Substitutions in a nanobody designed against an IclR family regulator

The target is an IclR family transcriptional regulator from Actinomycetes.

Target sequence: MPSRLGGRWPMHATGTGLVLLAHSAQEFQEEVLASKLRRYTANTLTDPDALRHFLAGVRKSGVAIVEGQLTLGAMAVAVPIRGPHNRVVAAVGITVPSGSTSPHSLVPALAAASRSISRALGAPSAEGGTARPPLRWRARAGLATRPSGPR

Starting nanobody, numbered sequentially along the chain: QVQLQESGGGLVQAGGSLKLSCTASGLISLIYAMGWFRQIARKKREFVASIYGYSSRTNYLDSVKGRFIISRDDAKNTLYLQMNSLKPEDTAVYYCAAIVSLGSPRTAEQYHYWGQGTQVTVSS

Predicted structure:
Amino acid sequence: MPSRLGGRWPMHATGTGLVLLAHSAQEFQEEVLASKLRRYTANTLTDPDALRHFLAGVRKSGVAIVEGQLTLGAMAVAVPIRGPHNRVVAAVGITVPSGSTSPHSLVPALAAASRSISRALGAPSAEGGTARPPLRWRARAGLATRPSGPR
Amino acid sequence: QVQLQESGGGLVQAGGSLKLSCTASGLISLIYAMGWFRQIARKKREFVASIYGYSSRTNYLDSVKGRFIISRDDAKNTLYLQMNSLKPEDTAVYYCAAIVSLGSPRTAEQYHYWGQGTQVTVSS
């Protein structure tokens, strides 16, 4: 019963949360969007329609970029990790201070790491890769791969 | 890595119309929303209109609603601003901008990429 930890996972306010939400069942996405979305900062987006459009964009682009949603002054980039049958099974991301680097400069390294991890988990490869895949990464608070959350 | 180029500015009489264009290139698949901002000398950039990258939903500054129409042509990677019933207070440098992160499409500080601007002058 992971929801007994307060049931307050900030799926709408984290890059990894938004990646997982975008690839969840549609009824779960709508349940989360219909709930009372917490505002963690003045910049936290809580409008369900705007979030729905963002999630569609994440599914198409393969990346979620968020800024100031959980913590002001923080920018995060996240990408999906895929397992067998090309299903999204996790998300990996990195958080940096806003303005310290451009979001697009982080995307290639994250995409490469995701491809390496996904290949180790049995996903089909889009390109050949030879790097040893890390099984788990912990870069910053809120970026660690956690035990499965509610779906 | 997103490059934006505006065009279509100029001088027009009050009551007239102009259509601004903004061509986007580079990593455009990352764009969450695009918008138009305007700047009157030495003031902060003012939000004018925005449109999401993956939908047709738009937002407008109240004073331009009904007069300005934002649109995009995805095949040309071009954002437009049709400006009708122009007034002298619409005189400004107009900037095209793009945001690649989840954030408010009305807030200039959230936008990561900016064009160089195009002057619109409305004479009385």

All structures and changes in binding described here are computational predictions, not laboratory measurements.

Step 1. Tyr52Leu/Ser101Leu underperforms the starting design in silico. Tyr52, in CDR2, only grazes target Ala50 and His53, while Ser101, in CDR3, rests against the target strand at Ile65 and Val66. Leucine may be too bulky beside that strand, but the variant has no reliable pose in which to check.

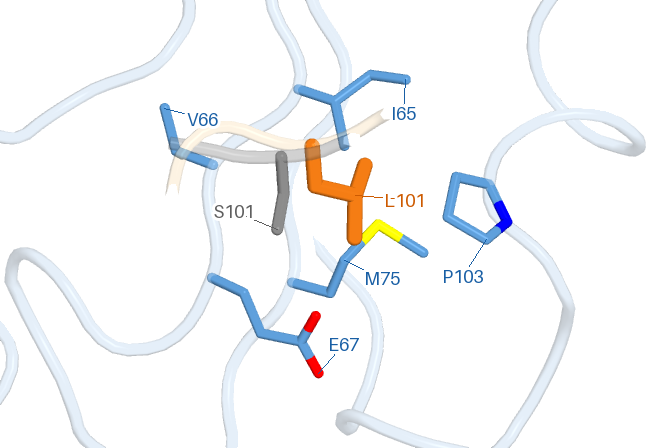
Ser101Leu overlaid on the earlier pose near target Ile65, Val66 and Glu67, with the old side chain gray, the new one orange and target residues blue. Only one of the repeated predictions is pictured each time, with dashes for its possible hydrogen bonds; some don't hold up in repeat predictions, and the text doesn't count them.

Step 2. Tyr54Ser/Ser101Tyr/Leu102Met is expected to be a weaker binder than the starting design. Tyr54, in CDR2, lies against target Gly57 and Lys60. Leu102, in CDR3, nestles among target Leu45, Leu51, Phe54, Val66 and Gln69, and its backbone hydrogen-bonds to Ile65 and Gln69. A lost ring, crowding at 101 or a more flexible chain at 102 could each be costly, and the new pose is too uncertain to distinguish them.

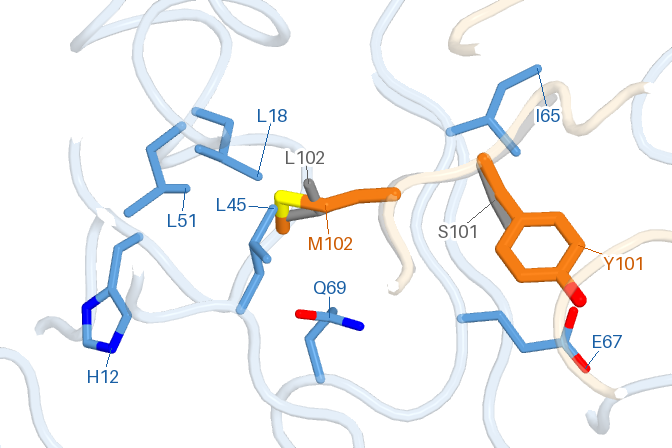
Leu102Met and Ser101Tyr near target Leu45, Leu51, Ile65 and Gln69.

Step 3. With Tyr32Gln/Tyr52Trp/Leu102Gly, the modelled interaction gets weaker. Tyr32, in CDR1, packs against target Phe54, which Leu102 also touches. Glutamine and glycine remove nonpolar surface from this patch, a plausible penalty, while tryptophan enlarges position 52. No dependable pose emerges.

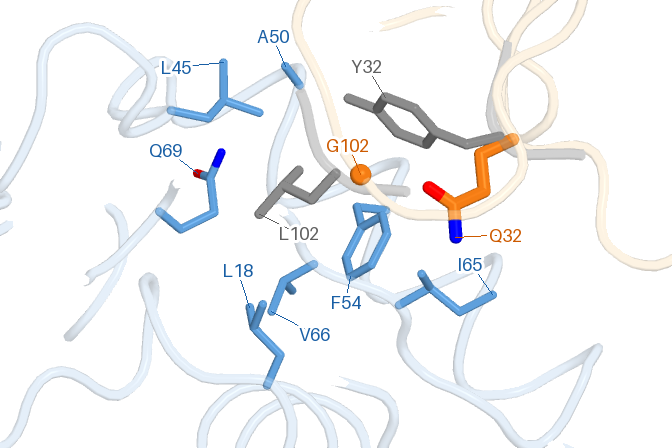
Leu102Gly and Tyr32Gln overlaid on the earlier pose near target Leu45, Ala50, Phe54 and Val66.

Step 4. Ser29Gln/Leu102Ser/Tyr113Asn underperforms in silico. Ser29, in CDR1, merely brushes target Ser61, but Tyr113, in CDR3, both packs against and hydrogen-bonds to target His104. The variant cannot be placed with confidence, though small polar residues at 102 and 113 probably replace the original packing poorly.

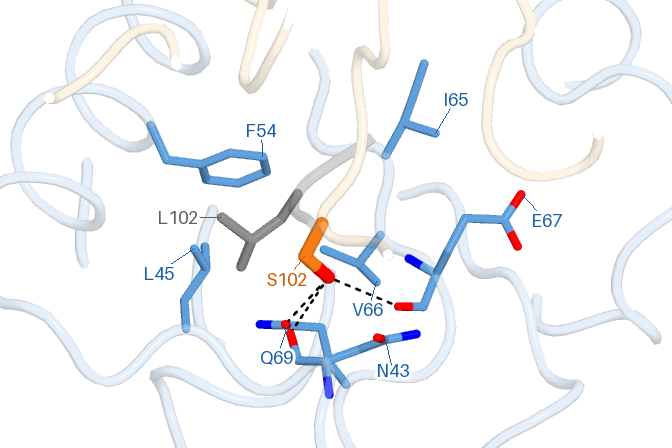
Leu102Ser near target Leu45, Phe54, Val66 and Gln69.

Step 5. Leu30Phe/Tyr54Thr is expected to bind more weakly. Leu30, in CDR1, fits against target Val63 and His104, where a rigid phenyl ring may be awkward. Threonine, like serine earlier, lacks the flat face that Tyr54 lays over target Gly57. With no settled pose, both explanations remain tentative.

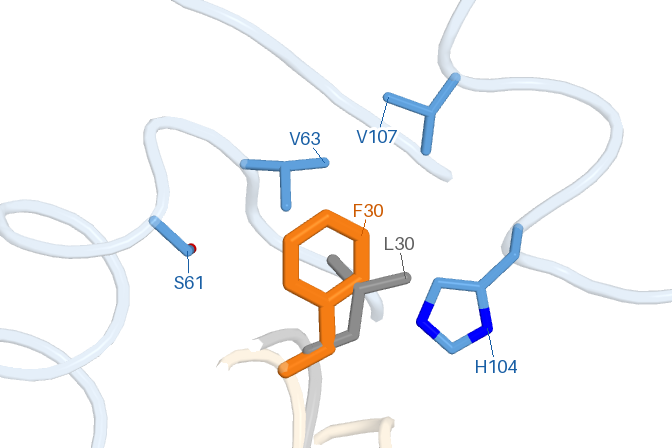
Leu30Phe near target Ser61, Val63, His104 and Val107.

Step 6. The modelled interaction weakens with Ser55Asn/Val100Tyr, so the starting design remains the current lead. Ser55, in CDR2, touches target His53, and Val100, in CDR3, sits against target Ile65 and Pro103. Both substitutions add bulk where compact residues already make contact. Crowding is a reasonable guess, although the variant's placement is unresolved.

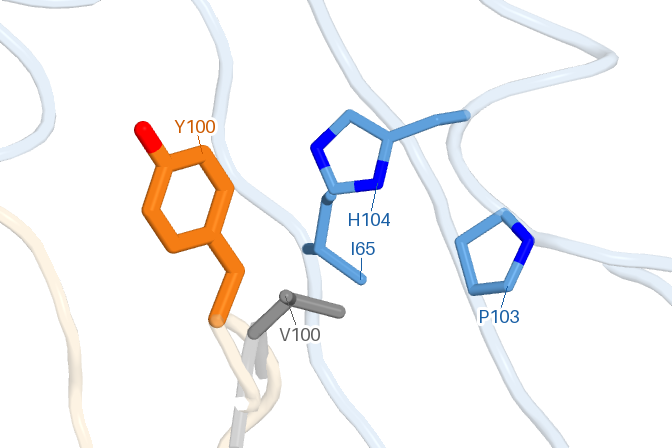
Val100Tyr near target Ile65, Pro103 and His104.

Step 7. Tyr54His/Ser55Gly/Gly103Arg outperforms the starting design in silico and becomes the current lead. In CDR3, Gly103 scarcely reaches target Gln69, whereas Arg103 packs against target Glu67 and forms a salt bridge with it. His54 keeps a ring on target Gly57 but gives up Lys60, and Gly55 only skims target His53. Binder Ser101 gains contact with Glu67, while Val100 leaves Ile65. The new charge pair is the likeliest benefit, though it is not tested alone.

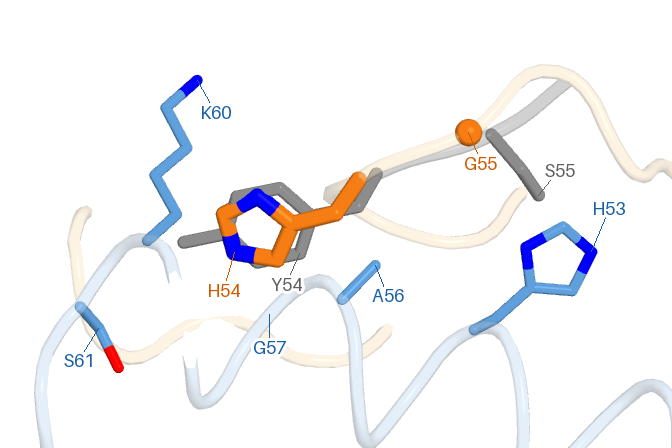
Tyr54His and Ser55Gly near target His53, Gly57 and Lys60.

Step 8. Arg57Glu/Arg103Tyr is expected to be a much weaker binder than the current lead. Arg57, in CDR2, forms a salt bridge with target Asp49, as Arg103 does with target Glu67. Glutamate would bring a like charge toward Asp49, and tyrosine cannot balance the charge of Glu67. The variant has no trustworthy pose, but the outcome suggests that these acidic sites favor positive partners.

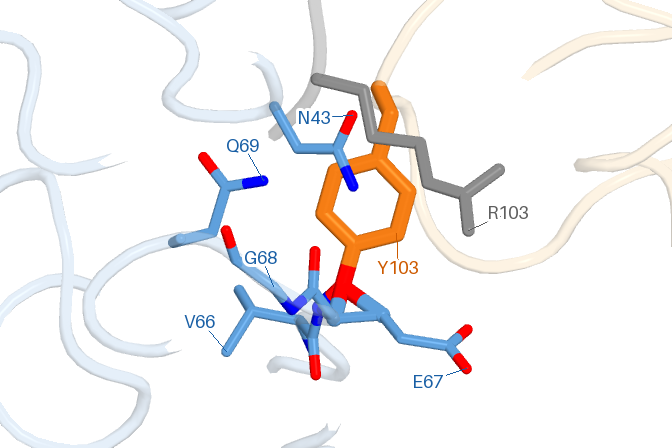
Arg103Tyr near target Asn43, Glu67 and Gln69.

Step 9. With Gly53Ala/Ser104Asp, the modelled interaction gets stronger, and the variant becomes the current lead. Position 53, in CDR2, has no steady target contact before or after, and Asp104, in CDR3, grazes target Leu45 just as serine does. Elsewhere, binder Leu30 regains its packing against target Val63. The substituted residues' contacts do not explain the gain, which may come from loop shape.

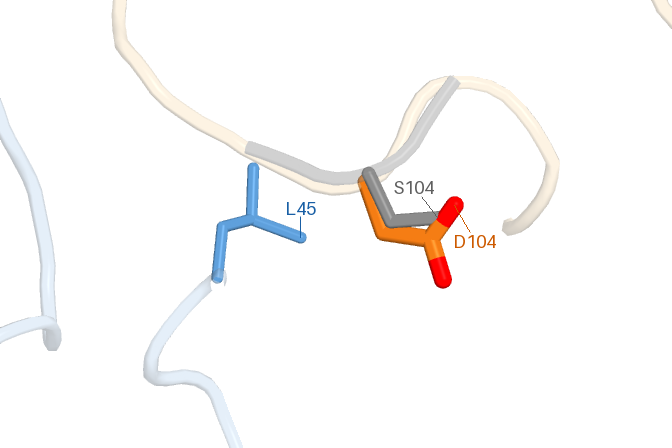
Ser104Asp beside target Leu45.

Step 10. Ile99Leu/Thr107Ile outperforms the current lead in silico and replaces it. Neither CDR3 position touches the target steadily in either design. A backbone hydrogen bond to target His104 is lost from binder Gln1 and gained by Leu27 in CDR1. Any benefit is presumably indirect, perhaps through the way CDR3 packs against the rest of the nanobody.

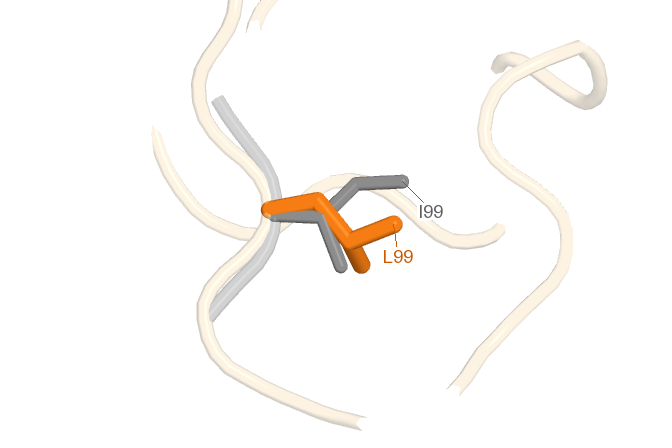
Ile99Leu, with no target residue close enough to be drawn.

Step 11. Leu102Trp/Tyr113Trp underperforms the current lead in silico by a wide margin. Trp102 retains the leucine's contacts, adds packing with target Leu18 and Ala50, and hydrogen-bonds to the backbone of target His12. Trp113 still packs against target His104 but loses the tyrosine's hydrogen bond. Binder Val100 trades His104 for Ile65, and the hydrogen bonds from Leu27 to His104 and from Tyr32 to the target's Ala50 backbone disappear. The larger rings may disturb the surrounding fit more than their added contacts repay.

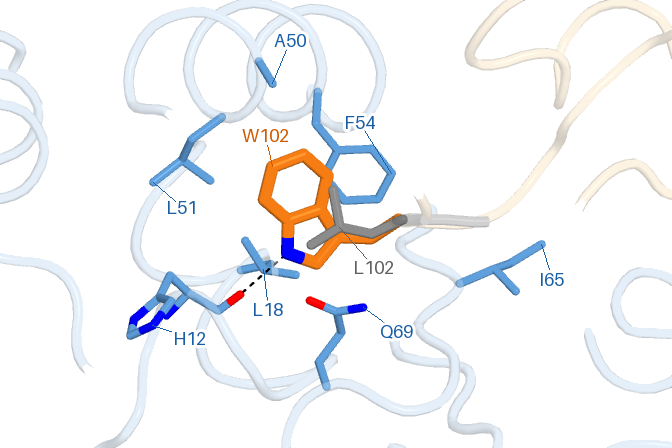
Leu102Trp near target His12, Leu18, Leu51 and Phe54.

Step 12. The modelled interaction becomes far weaker with Leu27Met/Gly55Asn/Leu102Ser, and the pose shifts. Ser102 keeps the backbone hydrogen bond to target Ile65 and some packing, but loses Leu51 and Gln69. Met27 touches target His104 without the backbone hydrogen bond, and Asn55, like glycine, hardly meets target His53. Binder Tyr32 and Tyr52 lose their links to Ala50, and Arg57 its packing on His53. An underfilled hydrophobic site at 102 could account for this wider loosening.

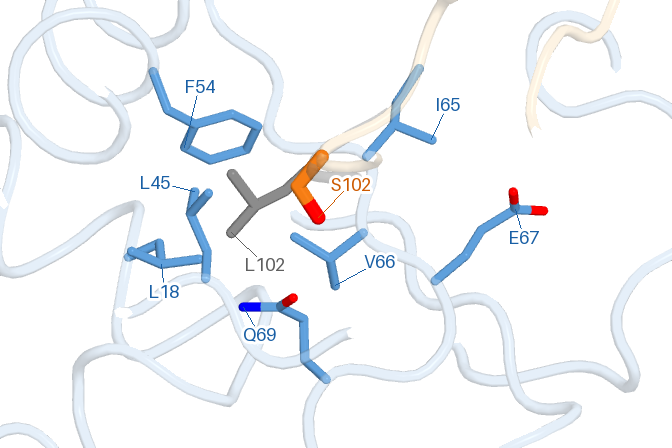
Leu102Ser near target Leu45, Phe54, Ile65 and Gln69.

Step 13. Leu27Asp/Leu30Gly is expected to be a weaker binder than the current lead. Asp27 makes only glancing contact with target His104, losing both the leucine's packing and its backbone hydrogen bond. Gly30 abandons target Val63 and His104 and just brushes Ser61. Together the CDR1 leucines appear to provide a nonpolar cover that a carboxylate and a bare backbone cannot supply.

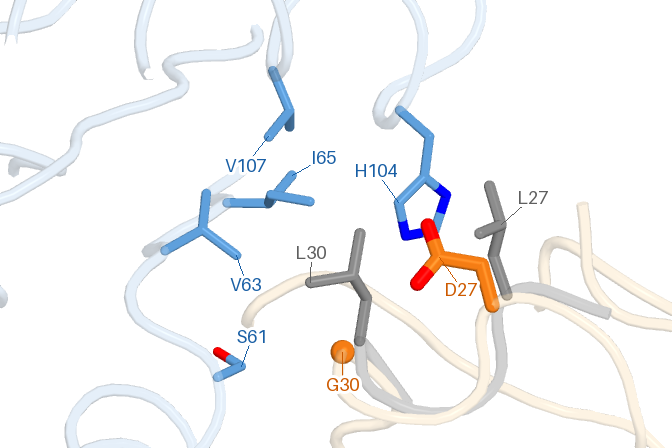
Leu30Gly and Leu27Asp near target Ser61, Val63 and His104.

Step 14. In silico, Asp104Leu/His112Tyr heavily underperforms the current lead. In CDR3, Tyr112 preserves the histidine's hydrogen bond to target Glu67 and its packing on Pro103, and adds packing on Glu67. Leu104 grazes target Ala42 and Asn43 as well as Leu45. Farther away, binder Leu27 loses its hydrogen bond to target His104, and Arg57 its packing on His53. The local contacts do not account for so large a drop.

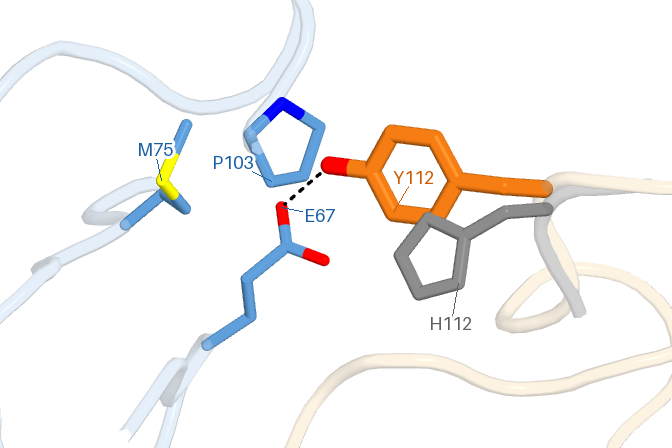
His112Tyr near target Glu67, Met75 and Pro103.

Step 15. Tyr32His/Tyr52Val makes the modelled interaction much weaker. In the current lead, Tyr32 packs against target His53 and Phe54 and hydrogen-bonds to the Ala50 backbone, while Tyr52 packs against Ala50 and His53. His32 retains only Phe54 and Val52 only His53, although binder Arg57 picks up contact with Ala50. The shorter side chains seem unable to span this target helix as the tyrosines do.

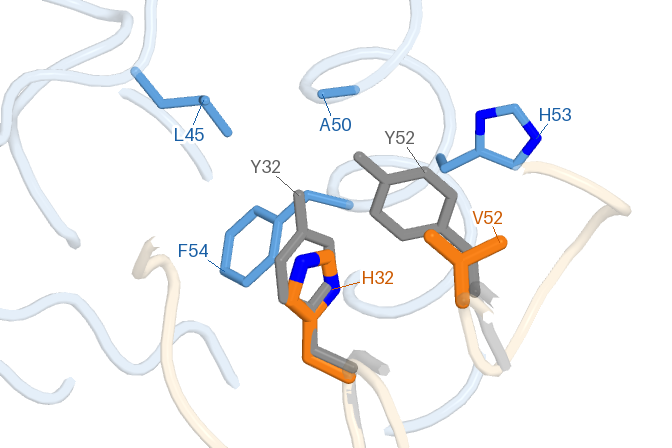
Tyr32His and Tyr52Val near target Ala50, His53 and Phe54.

Step 16. Tyr32Asp/Arg57Gln is expected to bind far more weakly than the current lead. Asp32 still touches target Phe54 but loses His53 and the hydrogen bond to Ala50. Gln57 stays against target His53 but neither packs on Asp49 nor forms a salt bridge with it. Exchanging a positive charge for a neutral one and adding a negative charge probably suits this acidic end of the helix poorly.

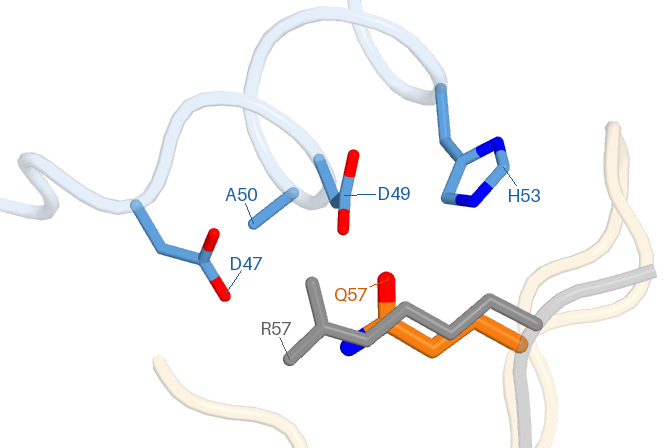
Arg57Gln near target Asp47, Asp49 and His53.

The best design overall is the lead from step 10, which carries Gly53Ala/Tyr54His/Ser55Gly/Ile99Leu/Gly103Arg/Ser104Asp/Thr107Ile. It far outperforms the starting design in silico, and its interface is predicted with confidence.

Final sequence: QVQLQESGGGLVQAGGSLKLSCTASGLISLIYAMGWFRQIARKKREFVASIYAHGSRTNYLDSVKGRFIISRDDAKNTLYLQMNSLKPEDTAVYYCAALVSLRDPRIAEQYHYWGQGTQVTVSS

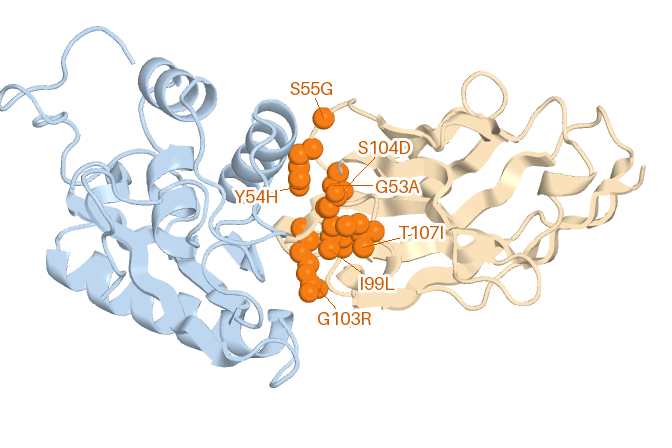
The final complex, with the target pale blue, the binder pale orange and side chains that differ from the start shown as orange spheres.

The predictions favor a binder centered on a medium-sized, branched hydrophobic residue at 102. Leucine there packs among target Leu45, Leu51, Phe54 and Val66, with its backbone bonded to Ile65 and Gln69. Beside it, compact Val100 meets target Pro103 and His104, and small, polar Ser101 lies along the strand and hydrogen-bonds to target Glu67.

Around this center, the models favor positive charges facing the target's acids, with Arg57 at Asp49 and Arg103 at Glu67, where binder His112 adds a hydrogen bond. The target helix from Ala50 to Lys60 takes aromatic side chains, namely tyrosines at 32 and 52 and a ring such as histidine at 54. Target His104 is best served by binder Leu27, Leu30 and the hydrogen-bonding Tyr113.

The predictions argue against shrinking or enlarging Leu102, adding bulk at 55, 100 or 101, shortening the tyrosines, stripping the CDR1 leucines or removing the arginines' charges. Additional contacts do not guarantee a better predicted interface, whereas changes away from the contact surface can help. Because every substitution is tested alongside others, these preferences are inferences from combinations.